The starting design is a 113-residue nanobody set against a bacterial CHC2-type zinc finger domain-containing protein. Every structure and every verdict on binding here comes from prediction, not measurement.

Target: MNEIDLQKLDRTSPIIQVAIELGIKVQGNMAQCFRNAGHPTADATMTLFFDIARNAFFCKTCREVGGSVIDLVSQYRNLSREEAIAWLAHRSEFDMLMRDRYHGKGRKKR

Starting nanobody: DVQLVESGGGLVQPGGSLRLSCAASESIFRNYPMAWYRQGPGEQRELVAVIYNPETTKYADSVKGRFTISRDNAKNMVYLLMSNLRPEDTAVYYCNRGISGPWGQGTQVTVSS

Structure prediction before any mutation:
């Protein structure tokens, strides 16, 4: 997949929506970090932050998680980069198909 | 290569219920969103329901409140519980992780008195 296709995938994969679809319990733009490594003790504190403008995330405590929405899928589901891209492509197809049903029939989106 | 096998279809009266099953050949599918599609006579295949994780699902408006998608990742199974079936639900039902093929044989659901 070339850089133009990855940019389109990023724009069609809003990171908060993807986080919710992954099963992450998001409150506003924050969540509990899903990695125990780098967190010496269990902590209910919201240390995972989502940057909506950059479509990115990071953990302020462990620094071991973070990056793009592709990295979120890869790190949370323990998938390769290629598998995470496929995961996002499939969810984007579902999102597009569901929008077409809400707007009536016959409209096709790429 | 992953194989998906649909089953559980049949003939049912309006208002009846059916549970469709989708068996995946490989455990990798437990990490992906899964969907049910259907194709009625002379119609294009349409998306019916999606499951992203056990708590996050989406449905087409025509089936919302009547159909329930679920999954059992330990068994590599995806299910579609169909209730209050109507004649317009008559179709071949397919499971898949996206719109692109290859598609399986599907399972026929016929709702008729």
């Amino acid at each position: 997949m070339n850089e133009i296709d990855l940019q389109k995938l990023d724009r069609t994969s809003p990171i908060i929506q993807v986080a919710i679809e992954l099963g992450i319990k998001v409150q506003g733009n924050m969540a509990q970090c899903f990695r125990n490594a780098g967190h010496p003790t269990a902590d209910a504190t919201m240390t995972l932050f989502f940057d909506i403008a950059r479509n990115a995330f990071f953990c302020k405590t462990c620094r071991e998680v973070g990056g793009s929405v592709i990295d979120l899928v890869s790190q949370y589901r323990n998938l390769s980069r290629e598998e995470a891209i496929a995961w996002l492509a499939h969810r984007s197809e579902f999102d597009m198909l569901m929008r077409d049903r809400y707007h009536g029939k016959g409209r096709k989106k790429r | 290569d992953v194989q998906l096998v649909e089953s559980g279809g049949g003939l049912v009266q309006p208002g009846g219920s059916l549970r469709l099953s989708c068996a995946a050949s490989e455990s990798i599918f437990r990490n992906y969103p899964m969907a049910w599609y259907r194709q009625g006579p002379g119609e294009q295949r349409e998306l019916v329901a999606v499951i992203y994780n056990p708590e996050t699902t989406k449905y087409a408006d025509s089936v919302k409140g009547r159909f329930t998608i679920s999954r059992d990742n330990a068994k590599n199974m995806v299910y579609l519980l169909m209730s209050n079936l109507r004649p317009e639900d008559t179709a071949v039902y397919y499971c898949n992780r996206g719109i692109s093929g290859p598609w399986g044989q599907g399972t026929q659901v016929t709702v008729s008195s």

Numbering runs sequentially along each chain, without an antibody scheme. The nanobody lies across a mostly helical surface. Its Pro33, Ala35, Leu47 and Val50 gather around the target's Phe94, while CDR1 covers target Trp87 and CDR3 runs past target His90, Glu93 and Leu97. CDR2 adds salt bridges, from Glu55 to the target's Lys25 and from Lys58 to its Glu21 and Asp95. Each variant is made from the working design, the best one so far.

## I28L

The binder's Ile28, in CDR1, only grazes target Glu83. By the model's reckoning, the I28L variant binds about as well as the working design. Leucine makes the same glancing contact, so this position probably contributes little. Ile28 stays.

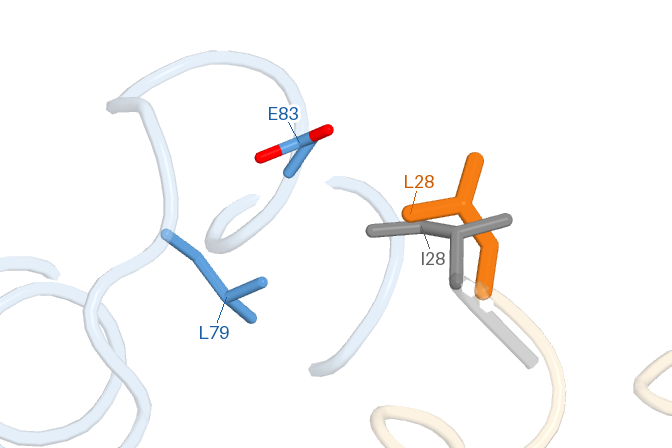
I28L, with the old side chain in gray, the new one in orange and target Leu79 and Glu83 in blue. Throughout, dashed lines are the polar contacts of just the one model drawn; the text goes by what most predictions agree on, which may be fewer bonds.

## Y52G

This substitution removes a CDR2 ring that rests against target Glu21 and Arg91. In predicted standing, Y52G falls far below the working design. The model finds no reliable placement for it, perhaps because glycine both empties the contact and loosens the loop.

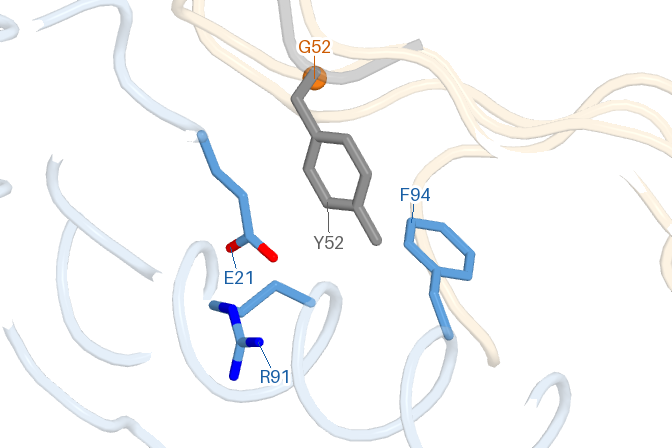
Y52G laid onto the earlier pose, beside target Glu21, Arg91 and Phe94.

## Y52V, N53R and Y59R

In the binder, Tyr52 leans on target Glu21 and Arg91, Asn53 hydrogen-bonds to the Glu21 backbone, and Tyr59 brushes target Met98. Together, Y52V, N53R and Y59R greatly weaken predicted binding. No dependable pose emerges. Losing the ring at 52 may again matter, though either arginine could share the blame.

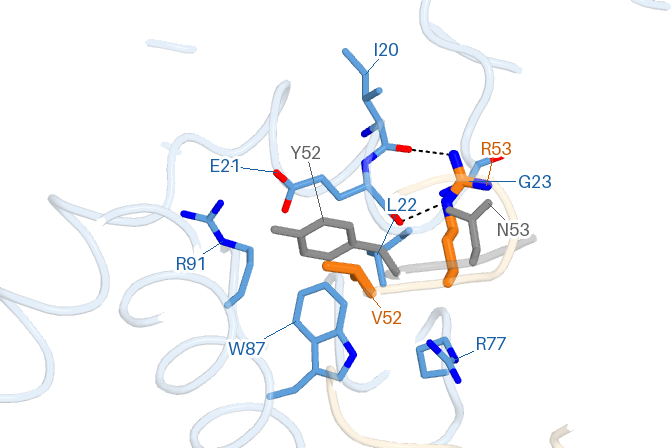
N53R and Y52V near target Ile20, Glu21, Gly23 and Arg91.

## Y52K and N53D

Opposite charges replace the binder's Tyr52 and Asn53, which both meet target Glu21. For the binder carrying this pair, modelled association is strongly disfavored relative to the working design. Its placement is uncertain. Lysine may be a poor substitute for a flat ring, and aspartate lacks the amide that lets asparagine donate a hydrogen bond to a backbone carbonyl.

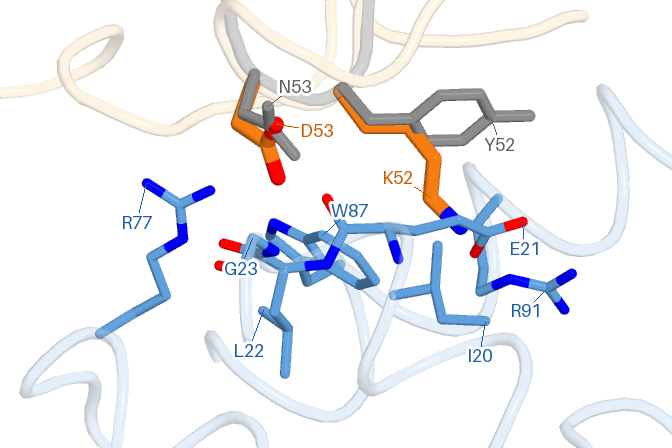
Y52K and N53D laid onto the earlier pose, near target Ile20, Glu21, Gly23 and Arg91.

## Y32F, G98S and I99R

The binder's Tyr32 lies against target Ala86 and Trp87. In CDR3, Gly98 skims target His90, Glu93 and Phe94, while Ile99 touches Leu97 and makes a backbone hydrogen bond to Glu93. This variant is expected to bind more strongly than the working design, and takes its place.

Phe32 contacts target Leu79, Glu83, Trp87 and His90, and Ser98 settles against His90. Arg99 keeps the Leu97 contact and forms a salt bridge with Glu93, although binder Asp61 loses touch with target Tyr102. Closer packing around His90 and the new charge pair may both help, but no single substitution can claim the gain.

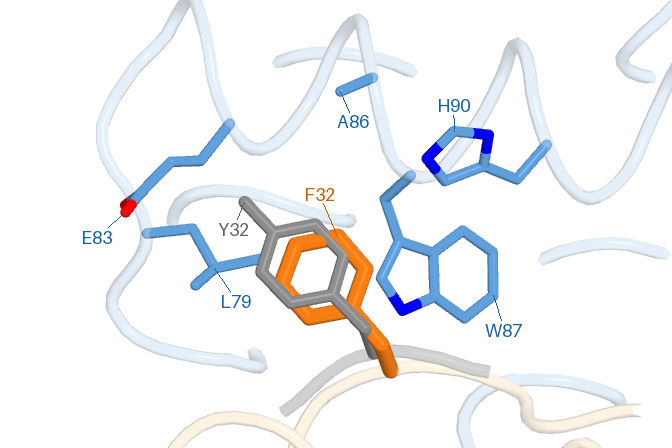
Y32F among target Leu79, Glu83, Ala86, Trp87 and His90.

## F32H

Histidine replaces the binder's new Phe32, which sits among target Leu79, Glu83, Trp87 and His90. Computed engagement of the target wanes. His32 touches Ala86, Trp87 and His90 and hydrogen-bonds to the last, but gives up Leu79 and Glu83. The polar bond apparently does not repay the loss of a larger, more hydrophobic ring, and Phe32 stays.

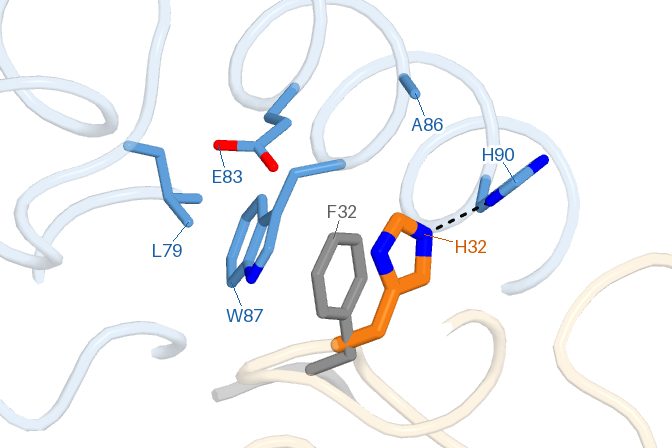
F32H with target Leu79, Glu83, Ala86, Trp87 and His90.

## S98D

The binder's Ser98 rests on target His90. As the model reckons it, S98D makes a far weaker binder than the working design. Aspartate keeps that contact and even adds a hydrogen bond to His90. The likely trouble is its negative charge, which arrives close to the target's Glu93.

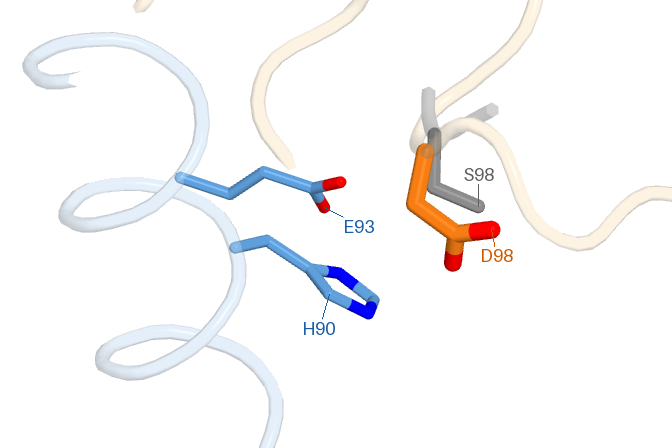
S98D beside target His90 and Glu93.

## Y59F

This substitution takes the hydroxyl off binder Tyr59, which has only slight contact with target Met98. Y59F outperforms the working design in the prediction and is carried forward.

Phe59 still only grazes Met98, so its own contacts do not explain the gain. Elsewhere, binder Glu46 gains a salt bridge to target Arg101, Tyr52 a backbone hydrogen bond to target Arg77, and Thr56 a hydrogen bond to the backbone of target Ile20. The nanobody may be seated a little differently.

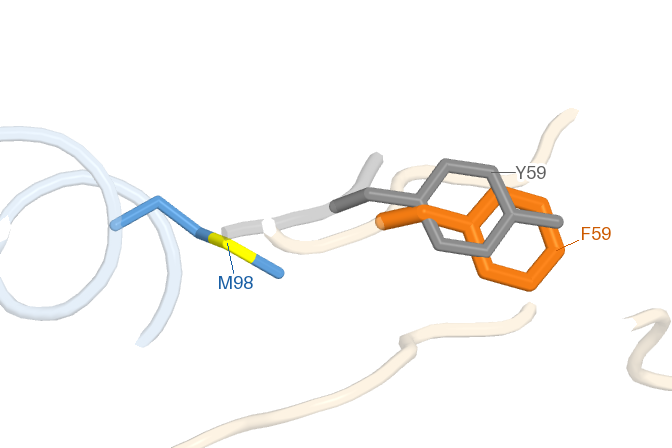
Y59F next to target Met98.

## R99F and S100N

The binder's Arg99 lies along target Glu93 and Leu97, with a backbone hydrogen bond to Glu93, while Ser100 has no consistent partner. R99F with S100N strengthens predicted binding, and both join the working design.

Phe99 keeps the backbone bond and the Leu97 contact, and Asn100 adds a hydrogen bond to Glu93. The bond from binder Tyr52 to target Arg77 disappears. A hydrophobic ring beside leucine and an amide beside glutamate are both plausible matches, but their shares cannot be separated.

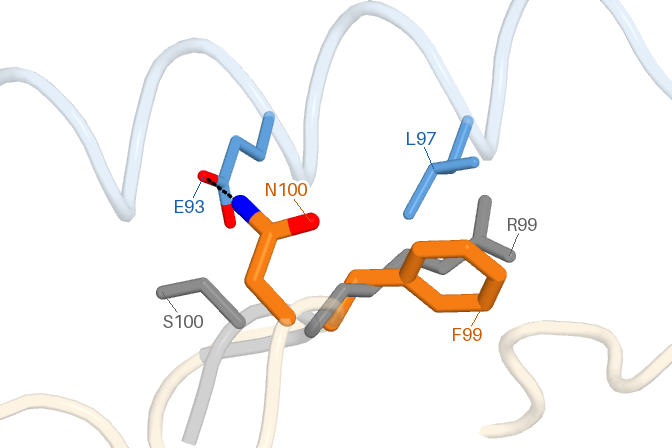
R99F and S100N with target Glu93 and Leu97.

## F32N and Y52F

In the working design, Phe32 now contacts target Glu83, Ala86, Trp87 and His90, and Tyr52 contacts target Glu21 and Phe94. With F32N and Y52F, predicted association is heavily disfavored.

Asn32 hardly reaches Trp87 and His90, while Phe52 lies against Glu21, Trp87 and Arg91. Binder Asn53 loses its contacts with target Ile20 and Gly23, Arg97 loses its backbone bond to His90, and Lys58 comes near the like-charged target Arg91. Lost packing at 32 would fit the F32H result, though the missing hydroxyl at 52 may also count.

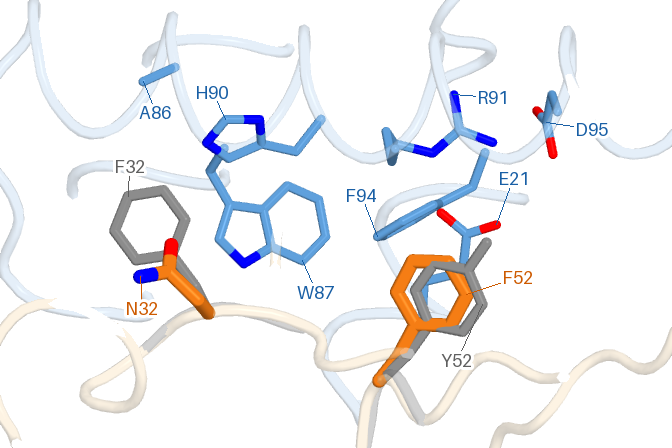
Y52F and F32N amid target Glu21, Trp87, His90, Arg91 and Phe94.

## E55D and R97L

The binder's Glu55 pairs with target Lys25, and its Arg97 holds target His90 through packing and a backbone hydrogen bond. The variant with E55D and R97L is expected to show much weaker binding than the working design. It has no trustworthy pose. The shorter acid might struggle to reach Lys25, or leucine might unsettle CDR3.

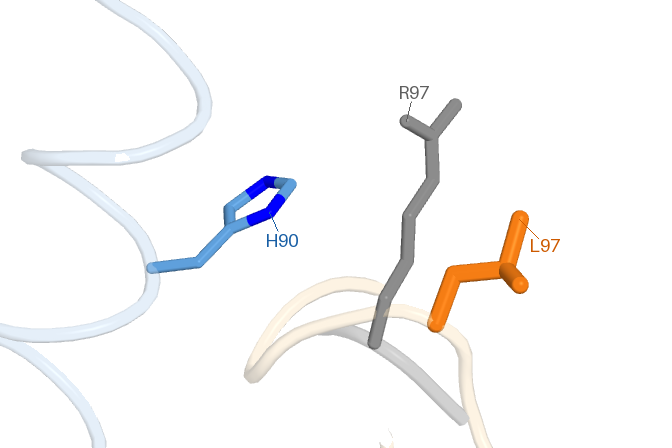
R97L laid onto the earlier pose, beside target His90.

## P33E, A35Y and N100G

The binder's Pro33 touches target Trp87 and Phe94, Ala35 also meets Phe94, and Asn100 hydrogen-bonds to target Glu93. Modelled engagement drops sharply with these three substitutions, and no clear placement remains. A charge against aromatic rings, a bulky residue in a small space and a lost hydrogen bond are all possible causes.

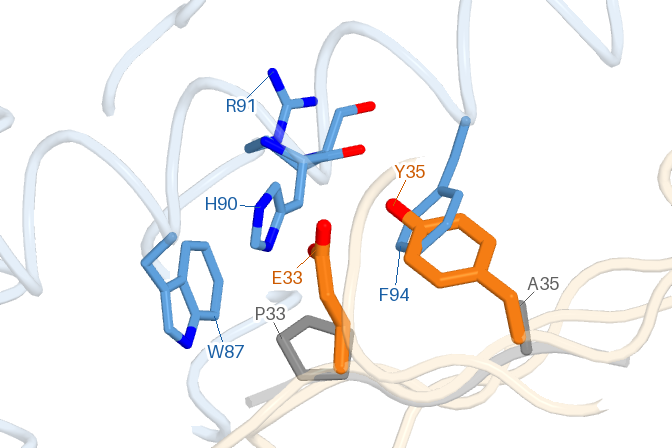
P33E and A35Y laid onto the earlier pose, near target Trp87, His90, Arg91 and Phe94.

## V50F and E55W

Large aromatics replace binder Val50, which sits against target Phe94, and Glu55, the partner of target Lys25. By the model's estimate, this variant is a far weaker binder than the working design. It cannot be placed with confidence. Phenylalanine may crowd Phe94, and tryptophan cannot make the salt bridge.

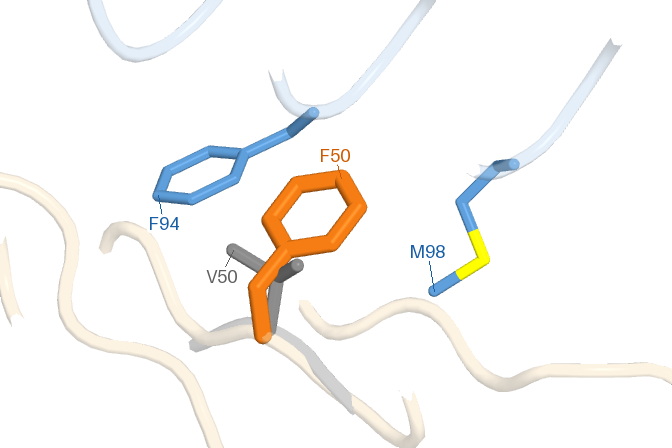
V50F laid onto the earlier pose, with target Phe94 and Met98.

## S98A

The binder's Ser98 now hydrogen-bonds to target Glu93 as well as touching His90, and S98A removes just its hydroxyl. The variant underperforms the working design by a wide computed margin.

Ala98 still touches His90, but the bond to Glu93 goes, along with those from binder Phe99 and Asn100. A new contact between binder Asn31 and target Arg77 does not compensate. The hydroxyl seems to organize this whole stretch of CDR3 around Glu93.

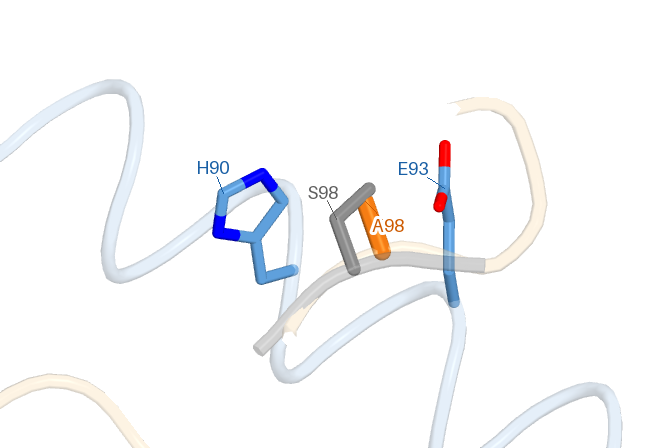
S98A beside target His90 and Glu93.

## N31D

The binder's Asn31 rests on target Leu79 and makes a backbone hydrogen bond to Trp87. N31D weakens predicted binding. Aspartate keeps both interactions, and only the contact between binder Asn53 and target Gly23 is lost, so the contacts explain little. Placing a charge against leucine may carry a cost.

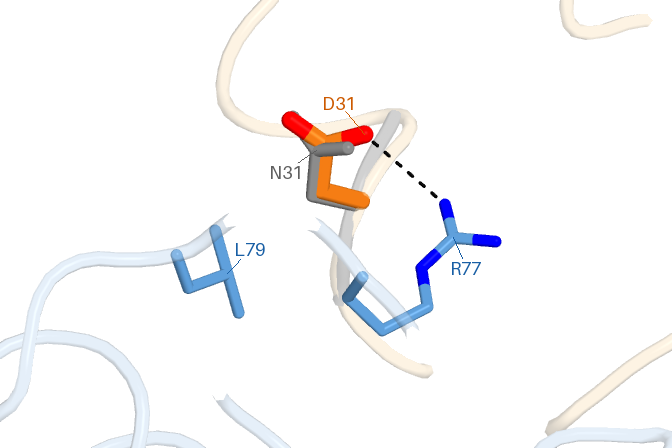
N31D near target Arg77 and Leu79.

## P33S and Y52A

Two binder rings are replaced: Pro33, against target Trp87 and Phe94, and Tyr52, against target Glu21 and Phe94. For this variant, computed association is far less favorable than for the working design. No convincing pose is found, plausibly because both substitutions strip packing from around Phe94.

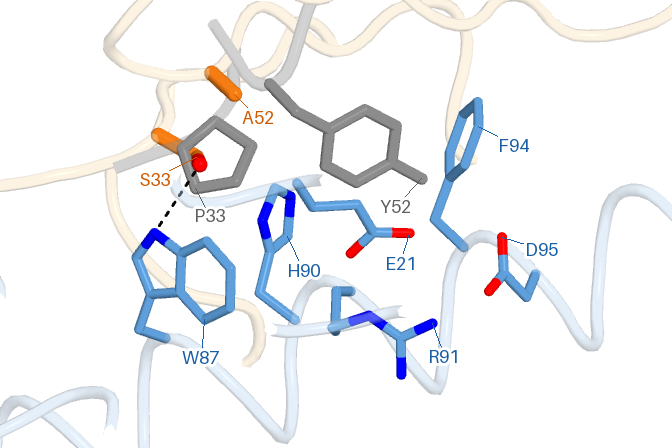
Y52A and P33S laid onto the earlier pose, near target Glu21, Trp87, Arg91 and Phe94.

## S98G and F99I

These substitutions restore two starting residues. Binder Ser98 and Phe99 both hydrogen-bond to target Glu93, and they touch His90 and Leu97 respectively. The variant is expected to bind far more weakly than the working design.

Gly98 only skims His90 and Glu93, and Ile99 touches Glu93 without bonding to it. Binder Asn100 loses its bond too, and Asn53 leaves target Gly23. The resemblance to S98A suggests that the missing hydroxyl matters, leaving the role of the Phe99 ring unresolved.

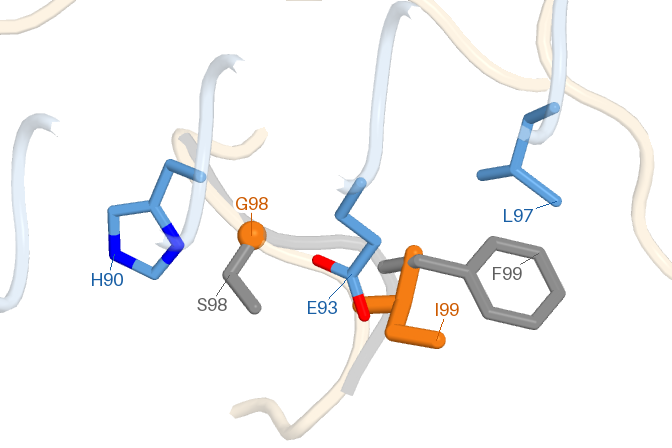
F99I and S98G with target His90, Glu93 and Leu97.

## V50M

Methionine replaces the binder's Val50, a neighbor of target Phe94. Predicted engagement of the target falls steeply. Met50 still touches Phe94, and binder Asn53 loses target Gly23, a small change for so large a drop. Taken with the variant containing V50F, this suggests a space suited to a compact side chain.

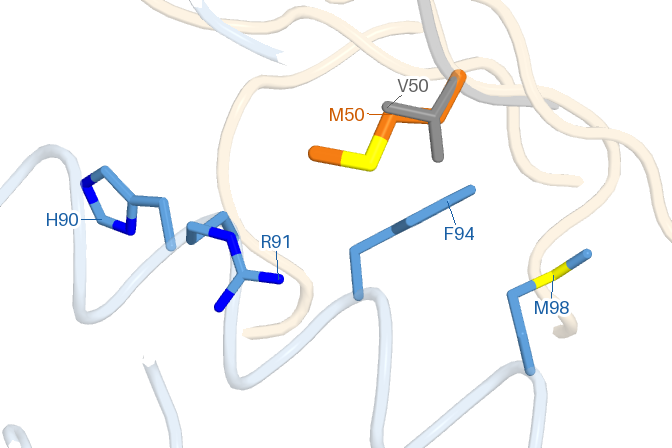
V50M among target His90, Arg91, Phe94 and Met98.

## The resulting design

The best design overall is the one reached with R99F and S100N. It differs from the start by Y32F, Y59F, G98S, I99F and S100N, has a confidently modelled interface, and is predicted to bind far better.

Final nanobody: DVQLVESGGGLVQPGGSLRLSCAASESIFRNFPMAWYRQGPGEQRELVAVIYNPETTKFADSVKGRFTISRDNAKNMVYLLMSNLRPEDTAVYYCNRSFNGPWGQGTQVTVSS

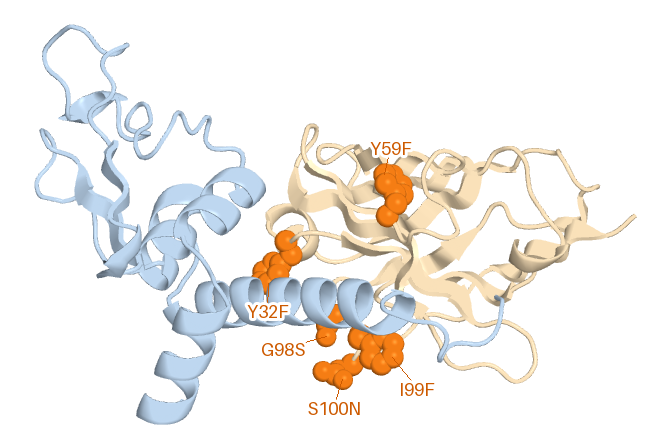
The final complex, with the target in pale blue, the binder in pale orange and the side chains that differ from the start as orange spheres.

The predictions favor a binder that fits closely around the target's Trp87, His90 and Phe94. That means a hydrophobic ring at binder position 32, compact residues at 33, 35 and 50, and tyrosine at 52, where every variant with a replacement fares far worse. Phenylalanine is preferred to tyrosine at 59, for unclear reasons.

In CDR3, they favor neutral hydrogen-bond donors facing target Glu93. Ser98 has the clearest support, while Asn100 and the Phe99 beside target Leu97 are supported as a pair. The best design also keeps Arg97 on target His90, Asn53 bonded to the target's backbone, and the salt bridges from Glu55 and Lys58, though none of these is tested alone. The predictions argue against aspartate at binder positions 31 and 98, polar replacements for Phe32, extra bulk at 50, and removing either the ring at 52 or the hydroxyl at 98.